A tyrosine on a β-strand is the landmark of this site on a bacterial cupin type-2 domain-containing protein, and the starting nanobody gathers side chains from CDR1 and CDR2 around it. The structures and binding outcomes described here all come from computation, and none has been measured.

Target: MSDSNWKVFVVDALRSQLDGAPVEYQEFLKVLALSCGIYHLAAGSTDMQSPHDEDEVYHVLSGRARMRLGDEERDVTPGTLLYVGATTDHSFFEIEEDMTLLVFFTGTAG

Starting nanobody: QVQLVESGGGLVQPGRSLRLSCAASGYTGGFIFGAWYRQAPGKQRELVASIFRGGGINYADSVKGRFTISRDNGKNTVYLQMNSLKPEDTAVYYCNVNSPEYWGQGTQVTVSS

Predicted starting complex, target first:
Amino acid sequence: MSDSNWKVFVVDALRSQLDGAPVEYQEFLKVLALSCGIYHLAAGSTDMQSPHDEDEVYHVLSGRARMRLGDEERDVTPGTLLYVGATTDHSFFEIEEDMTLLVFFTGTAG
Amino acid sequence: QVQLVESGGGLVQPGRSLRLSCAASGYTGGFIFGAWYRQAPGKQRELVASIFRGGGINYADSVKGRFTISRDNGKNTVYLQMNSLKPEDTAVYYCNVNSPEYWGQGTQVTVSS
Repeated sequence: MSDSNWKVFVVDALRSQLDGAPVEYQEFLKVLALSCGIYHLAAGSTDMQSPHDEDEVYHVLSGRARMRLGDEERDVTPGTLLYVGATTDHSFFEIEEDMTLLVFFTGTAG
Repeated sequence: QVQLVESGGGLVQPGRSLRLSCAASGYTGGFIFGAWYRQAPGKQRELVASIFRGGGINYADSVKGRFTISRDNGKNTVYLQMNSLKPEDTAVYYCNVNSPEYWGQGTQVTVSS
């Protein structure tokens, strides 16, 4: 049995697989170069994060919150794309509406 | 294939502490997300605590200040330190790593005099 070198995901299907827990993460792709997941945070959740050795991209699908990026803060709303370089402090806070996001991590750095 | 083994449950008196462990094996990727859930008889499973590698830690309101989630550095092991246990904490506790599809068998926690 051979697998394709490509995969297709539908965001609505990924969203429908979430169980409705207040905080939930589902990895839907893991390959050597990157990891992809869908992340859900209910309104009022706390999302305190630490720096790490991987670059990240967040894509906000729904919800409303603020994002702390180093010493700066920004509003995040649906359609927002956020790149966070390795070792940069970041966190979501003031989560006012249930947040659902795609999260992409770079793979292993040499 | 991923295997999760929860341990550390037991019968304890109110006010005491327990430490739950969740050991993940067979997973070759890095740790991204870990969570502890619990299910009491006649109730739906509820999230107790979660920890996100690139993000933060979250707790159910009913356990804030009493429970602490943590993980081993560089390993796929997640812990739940449960202090000041109450009878309402009685449940089967389940862990999850990276996806709802990876569940252990659960570990029973019973808090009663």

Numbering is sequential along each chain, with no antibody scheme, and every swap is in the binder. The landmark is target Tyr25, contacted by binder Ile32, Phe33 and Phe52. Nearby, binder Arg53 forms a salt bridge with target Glu54, and the backbone of binder Asn98 hydrogen-bonds to that of target Glu27. Each mutant is built on, and compared with, the best design so far.

## Mutant 1: Positions 32 and 33

Ile32→Arg with Phe33→Tyr is expected to hurt binding. Ile32 originally rests on target Tyr25 and Phe105, and Phe33 lies along target Val23, Glu24 and Tyr25. The mutant has no reliable pose. Putting a charge against aromatic rings may be costly, though the added hydroxyl could also contribute.

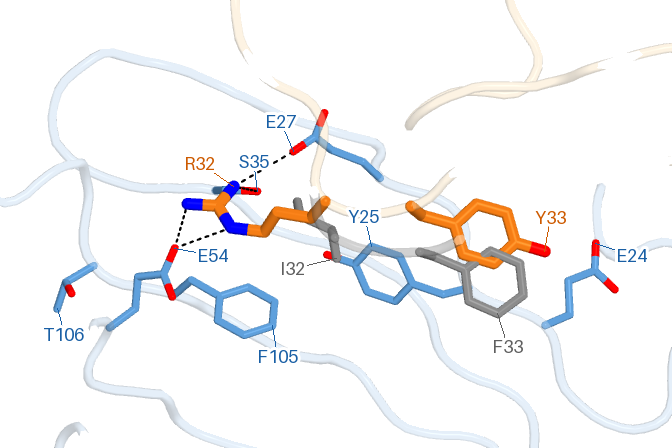
Ile32→Arg and Phe33→Tyr near target Tyr25 and Phe105, with old side chains gray, new ones orange and target residues blue. Throughout, dashed lines are the polar contacts of just the one model drawn; a bond that most other predictions lack is treated as absent in the text.

## Mutant 2: Positions 56 and 57

With Gly56→Ala and Ile57→Thr, predicted binding is weaker. Gly56 makes a backbone hydrogen bond with target Met48, while Ile57 only grazes target Thr46. The mutant cannot be placed confidently, so the contacts don't reveal which swap is responsible.

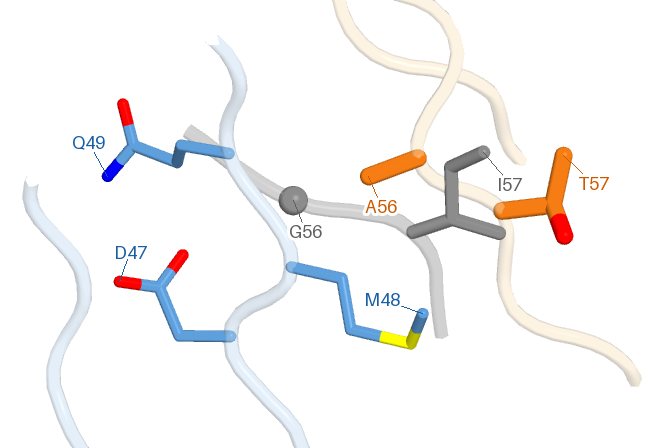
Gly56→Ala and Ile57→Thr beside target Asp47, Met48 and Gln49.

## Mutant 3: Positions 30, 52 and 57

Gly30→Leu, Phe52→Tyr and Ile57→Asn together rank higher, and all are carried forward. Where glycine had no steady contact, Leu30 packs against target Glu54 and Phe105. Tyr52 stays on target Tyr25 and Tyr39, exchanges Phe105 for Gln49, and hydrogen-bonds to the target's Tyr58.

Asn57 just brushes target Thr46, and binder Ser50 loosens from target Val23. The added nonpolar surface and the hydroxyl's polar partner are plausible gains, but neither is tested alone.

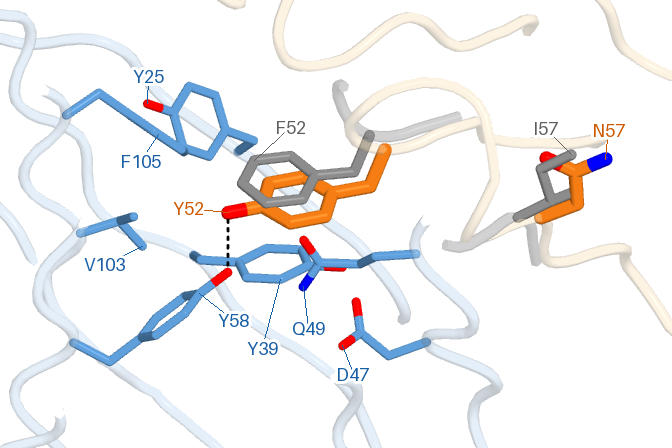
Phe52→Tyr and Ile57→Asn among target Tyr25, Tyr39, Gln49 and Tyr58.

## Mutant 4: Positions 58 and 100

Asn58→Tyr plus Pro100→Leu ranks about level with the best design so far and is not kept. Asn58 contacts target Val23, Ser45 and Thr46, bonding to the Thr46 backbone, whereas the tyrosine lies on target Pro22 and Val23. Leu100 gives up proline's packing on target Gln26.

Binder Arg53, Gly55 and Asn57 gain hydrogen bonds to target Ser50, Met48 and Tyr39 respectively, but binder Leu47 leaves target Pro22 and Val23. The gains and losses may cancel.

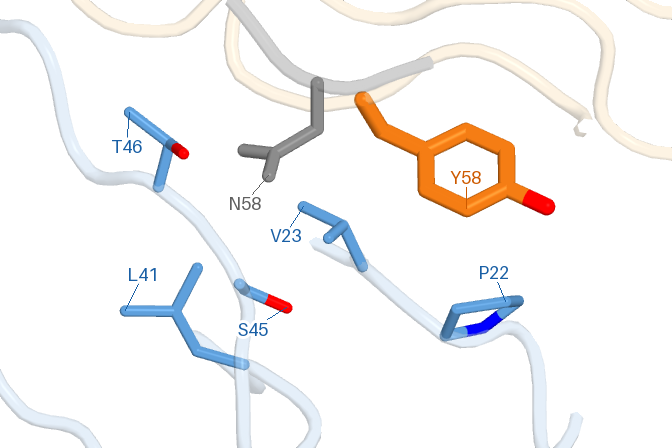
Asn58→Tyr near target Pro22, Val23, Ser45 and Thr46.

## Mutant 5: Positions 27, 29 and 33

Combining Tyr27→Phe, Gly29→Ala and Phe33→Pro is predicted to bind far worse, with no dependable pose. Phe27 lacks the hydroxyl for a hydrogen bond to target Glu27, and Gly29 had little contact to lose. Proline is a likely culprit, since it removes the ring lying along target Val23 to Tyr25 and constrains the backbone.

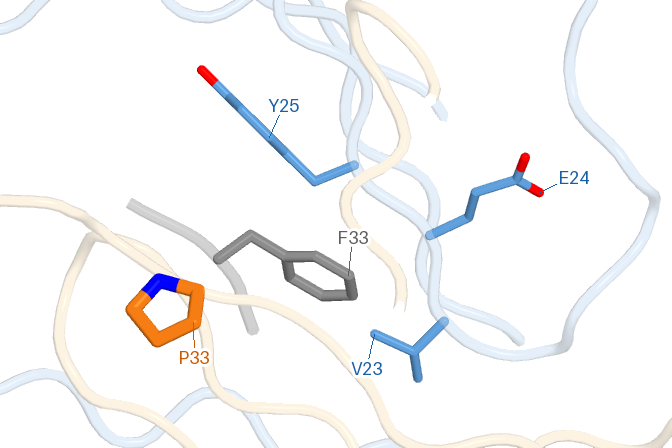
Phe33→Pro, laid onto the earlier design's pose, beside target Val23, Glu24 and Tyr25.

## Mutant 6: Positions 50 and 100

Ser50→Arg with Pro100→Ile underperforms badly in silico, and its placement is uncertain. Binder Ser50 sits at the edge of target Val23, where a long, charged side chain may not fit. Pro100's packing on target Gln26 is also at stake, although losing it was tolerated in mutant 4.

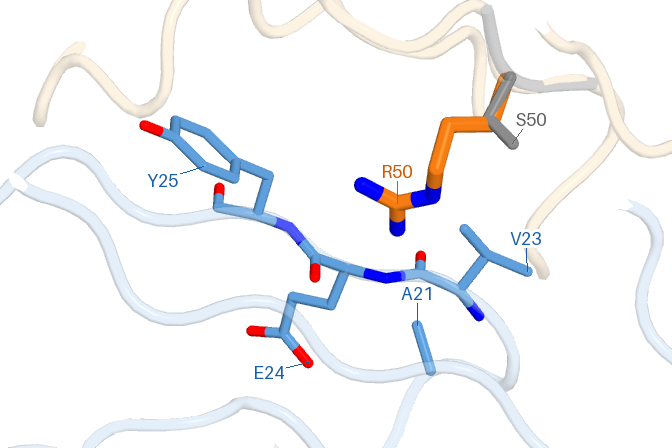
Ser50→Arg, overlaid on the earlier design's pose, near target Ala21, Val23 and Tyr25.

## Mutant 7: Positions 30, 50 and 52

Leu30→Tyr, Ser50→Arg and Tyr52→Val rank far lower, again without a trustworthy pose. Valine cannot reproduce Tyr52's broad packing or its hydrogen bond to target Tyr58. Tyr30 puts a bulkier group where leucine fitted against target Glu54 and Phe105, and Arg50 returns. Any of these could be responsible.

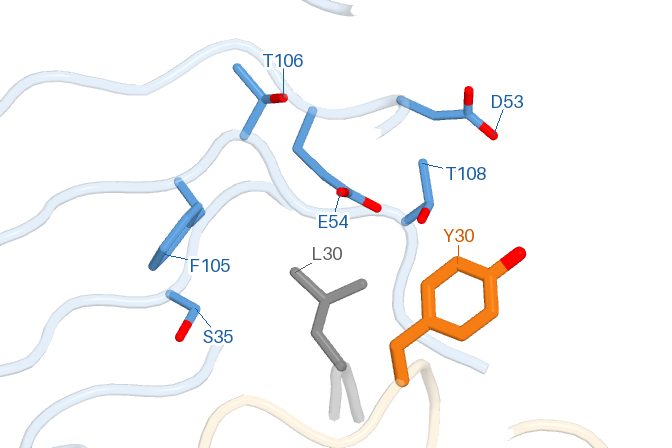
Leu30→Tyr, laid onto the earlier design's pose, near target Glu54, Phe105 and Thr106.

## Mutant 8: Positions 27 and 58

Tyr27→Trp with Asn58→Tyr outperforms the best design so far in silico, and both swaps stay. Trp27 loses the hydrogen bond to target Glu27 and only skims target Lys30, so its contacts explain little. Binder Tyr58 again trades the Thr46 backbone bond for a place on target Pro22 and Val23, a nonpolar surface suited to a ring.

Binder Arg53 gains packing on target Gln49 and a backbone bond with target Ser50, while Asn57 bonds to target Tyr39. Both bonds also appeared in mutant 4, suggesting that binder Tyr58 helps seat CDR2.

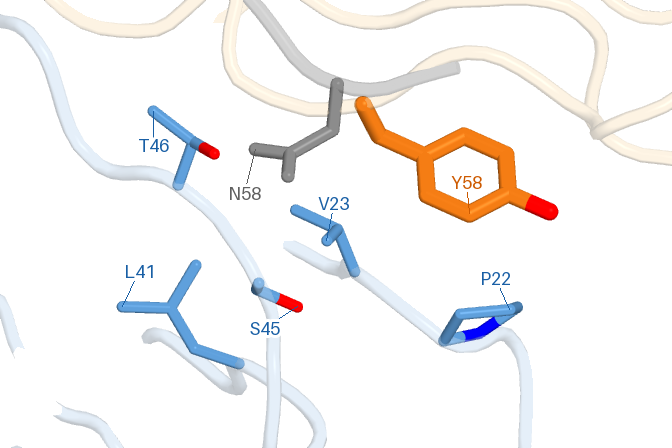
Asn58→Tyr with target Pro22, Val23, Leu41 and Thr46.

## Mutant 9: Positions 29, 58 and 98

Predicted binding is much weaker with Gly29→Thr, Tyr58→Leu and Asn98→Tyr. No convincing pose emerges. Leucine removes the flat ring from target Pro22 and Val23, and threonine may stiffen CDR1 near target Lys30. Asn98 bonds to target Glu27 through its backbone, an arrangement that a bulky side chain might disturb.

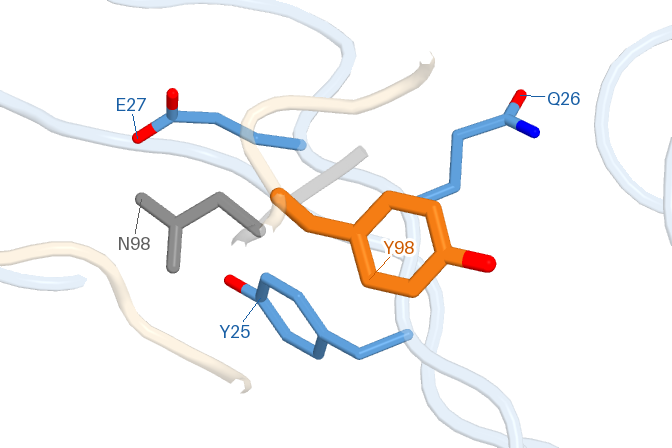
Asn98→Tyr, superposed on the earlier design's pose, beside target Tyr25, Gln26 and Glu27.

## Mutant 10: Positions 29 and 52

Gly29→Phe plus Tyr52→Phe is predicted to bind worse. Phe29 gains little for its size, only grazing target Lys30. Phe52 keeps target Tyr25, Tyr39 and Gln49 but cannot hydrogen-bond to target Tyr58, and binder Arg53 loses its backbone bond with target Ser50. The hydroxyl may help hold the loop in position.

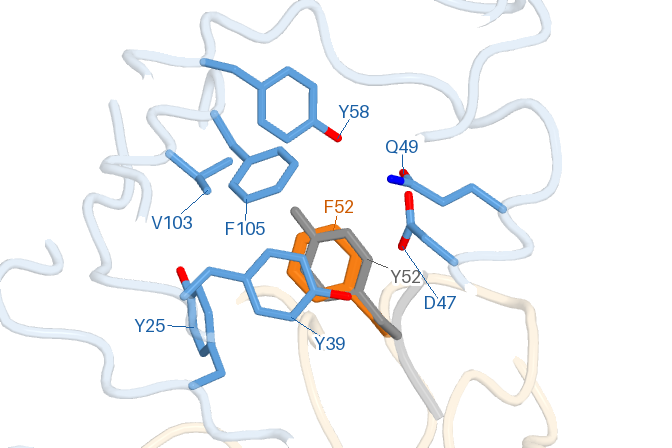
Tyr52→Phe among target Tyr25, Tyr39, Gln49 and Tyr58.

## Mutant 11: Positions 28, 33 and 98

Thr28→Asp, Phe33→Trp and Asn98→Leu are expected to hurt considerably. Asp28 loses threonine's backbone hydrogen bond to target Lys30, and Trp33 keeps target Glu24 and Tyr25 but slips off Val23. Leu98 retains the backbone bond with target Glu27. These modest changes don't fully explain so large a drop.

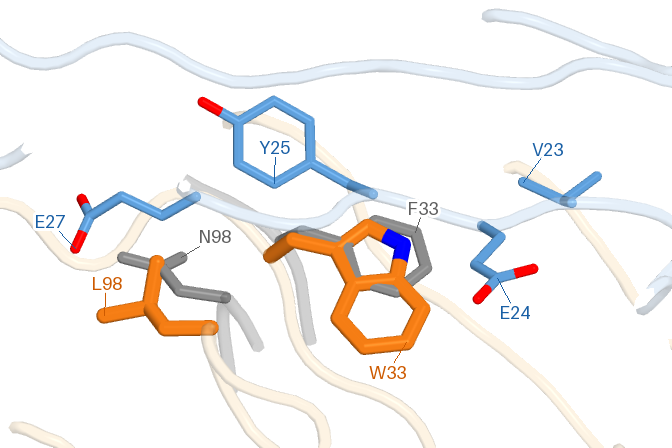
Phe33→Trp and Asn98→Leu along target Val23, Glu24, Tyr25 and Glu27.

## Mutant 12: Positions 52, 55 and 98

The mutant carrying Tyr52→His, Gly55→Arg and Asn98→Asp ranks much lower and has no settled pose. Histidine is probably too short to reach target Tyr58 as tyrosine does. Arg55 adds bulk where glycine skims target Met48 to Ser50, and Asp98 brings negative charge near target Glu27. Their effects cannot be separated.

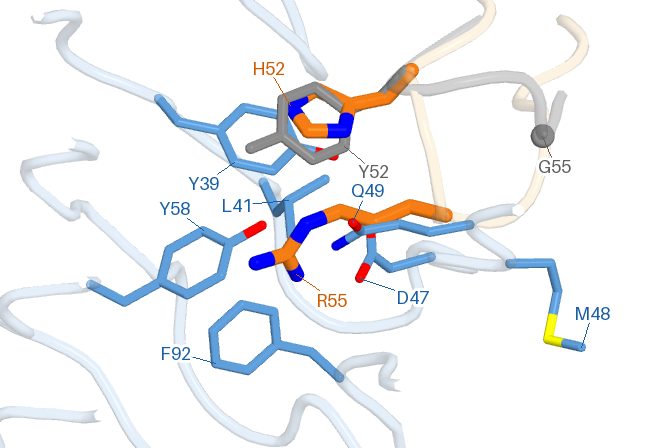
Tyr52→His and Gly55→Arg, laid onto the earlier design's pose, near target Tyr39, Met48, Gln49 and Tyr58.

## Mutant 13: Positions 53 and 100

Arg53→Ser with Pro100→Thr is predicted to bind far worse, and the pose becomes unreliable. Arg53 lies against target Gln49, His52 and Phe105, hydrogen-bonds to His52 and pairs with Glu54. Serine has neither the reach nor the charge for this. That is probably the larger loss, though Pro100's contact with target Gln26 may matter too.

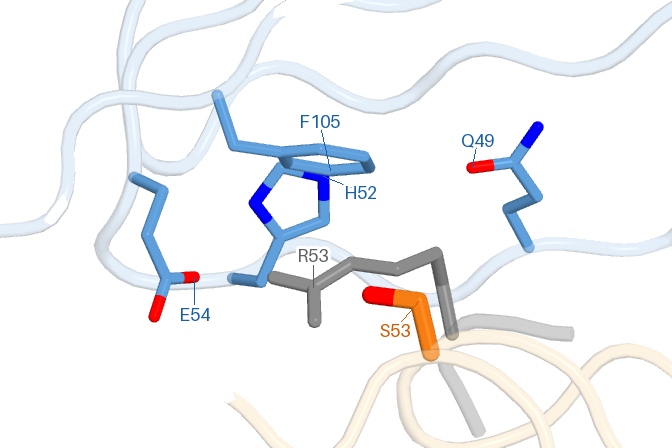
Arg53→Ser near target Gln49, His52, Glu54 and Phe105.

## Mutant 14: Positions 33 and 52

Phe33→Asn and Tyr52→Phe underperform sharply in silico, leaving no credible pose. Phe52 forfeits the bond to target Tyr58, but mutant 10 still docked without it. Suspicion therefore falls on Asn33, a small polar replacement for the ring covering target Val23 to Tyr25.

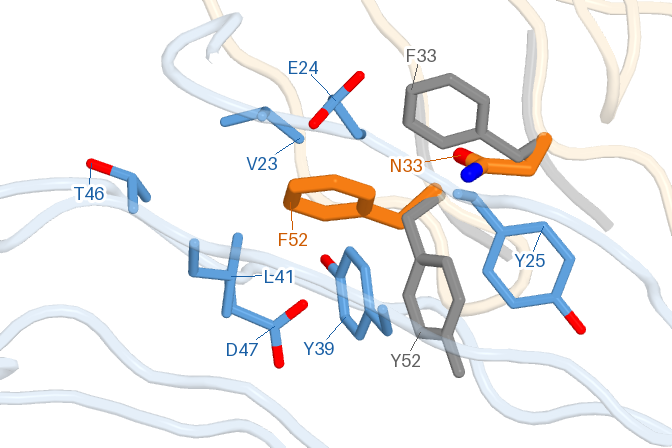
Phe33→Asn and Tyr52→Phe, overlaid on the earlier design's pose, near target Val23, Tyr25 and Tyr39.

## Mutant 15: Positions 52 and 58

Tyr52→Leu with Tyr58→Asn ranks far lower and cannot be positioned with confidence. Binder Asn58 was compatible with docking in earlier designs, despite not covering target Pro22. Leucine is the likelier problem, offering neither a ring for target Tyr25 and Tyr39 nor a hydroxyl for target Tyr58.

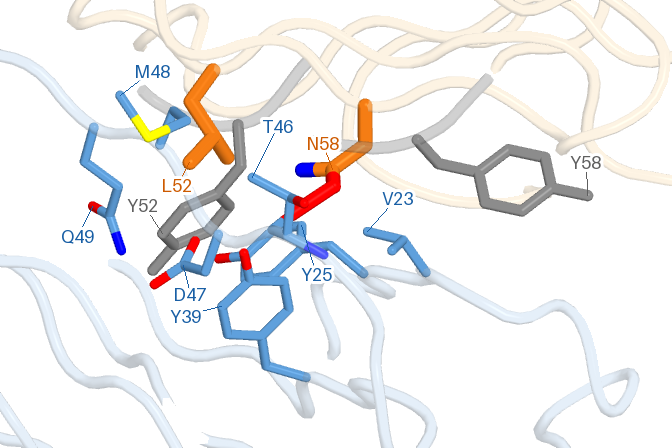
Tyr52→Leu and Tyr58→Asn near target Val23, Tyr25, Tyr39 and Thr46.

## Mutant 16: Positions 55 and 57

Gly55→Thr plus Asn57→Pro weakens predicted binding. Thr55 gains a hydrogen bond to the backbone of target Met48, and binder Leu47 picks up target Ala21. However, Pro57 loses the bond to target Tyr39, and binder Arg53 loses its bond with target Ser50. The new contacts apparently don't make up for the disturbed loop.

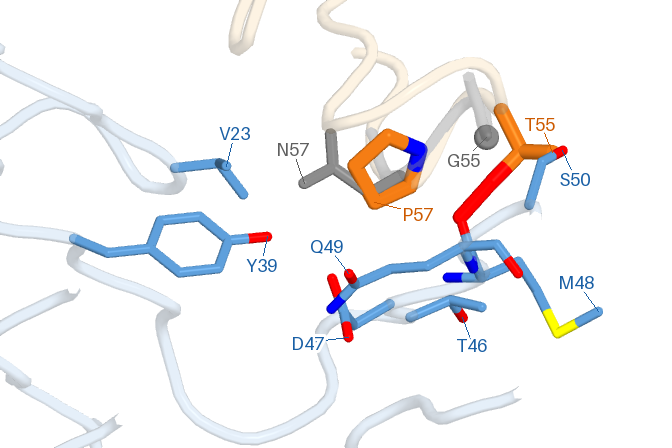
Gly55→Thr and Asn57→Pro near target Tyr39, Thr46, Met48 and Ser50.

## Mutant 17: Positions 52 and 58

Tyr52→Phe with Tyr58→Asn ranks lower. Phe52 reaches target Phe105 but loses the bond to target Tyr58, while Asn58 returns to target Val23, Ser45 and Thr46. Binder Arg53 and Asn57 shed the contacts they gained in mutant 8.

This differs from mutant 15 only at position 52, so its milder drop and intact pose indicate that an aromatic ring suits that spot better than leucine.

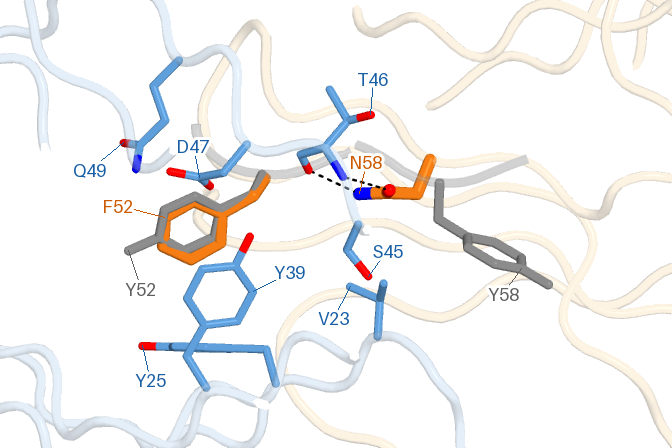
Tyr52→Phe and Tyr58→Asn among target Val23, Tyr25, Tyr39 and Thr46.

## Mutant 18: Positions 56 and 101

Gly56→Ala with Glu101→Arg is expected to help, and both swaps are kept. Glu101 had no steady contact, whereas Arg101 forms salt bridges with target Asp19 and Glu24. Ala56 merely brushes target Thr46, much as glycine brushed Met48. Reversing the charge beside an acidic patch is the likely benefit, especially as Ala56 also appeared in the lower-ranked mutant 2.

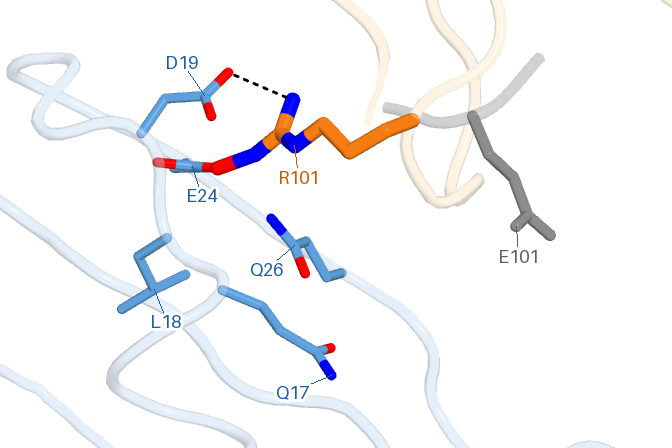
Glu101→Arg near target Asp19, Glu24 and Gln26.

## What this target wants

Mutant 18 is the best design overall. It is predicted to bind far better than the start, with moderate confidence in the interface, and carries Tyr27→Trp, Gly30→Leu, Phe52→Tyr, Gly56→Ala, Ile57→Asn, Asn58→Tyr and Glu101→Arg.

Final nanobody: QVQLVESGGGLVQPGRSLRLSCAASGWTGLFIFGAWYRQAPGKQRELVASIYRGGANYYADSVKGRFTISRDNGKNTVYLQMNSLKPEDTAVYYCNVNSPRYWGQGTQVTVSS

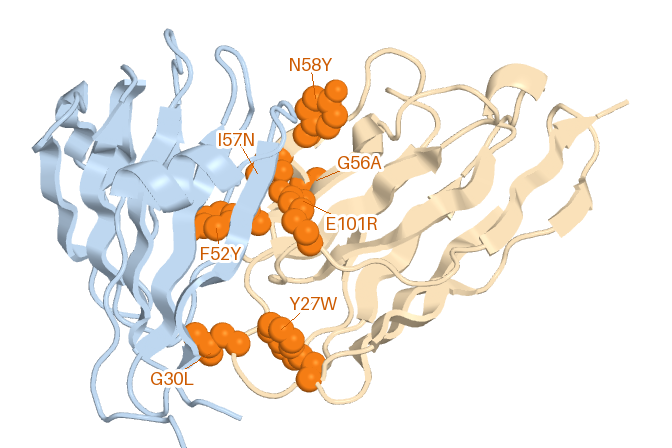
The final complex, with the target pale blue, the binder pale orange and side chains that differ from the start as orange spheres.

The predictions favor nonpolar cover over target Val23, Tyr25 and Phe105, supplied by binder Leu30, Ile32 and Phe33. Position 52 does best with tyrosine, which packs among the target's aromatic rings and bonds to its Tyr58. The binder's own Tyr58 suits target Pro22 and Val23, with Asn57 bonding to target Tyr39.

On either side, they favor arginine facing acidic residues: binder Arg53 at target Glu54, and Arg101 at target Asp19 and Glu24. Backbone bonds from binder Thr28 and Asn98 to target Lys30 and Glu27 complete the interface.

Since the swaps came in groups, the cautions are tentative. The predictions argue against replacing Phe33, losing the ring at binder position 52, shortening Arg53, placing arginine at binder positions 32 or 50, and putting proline at 57.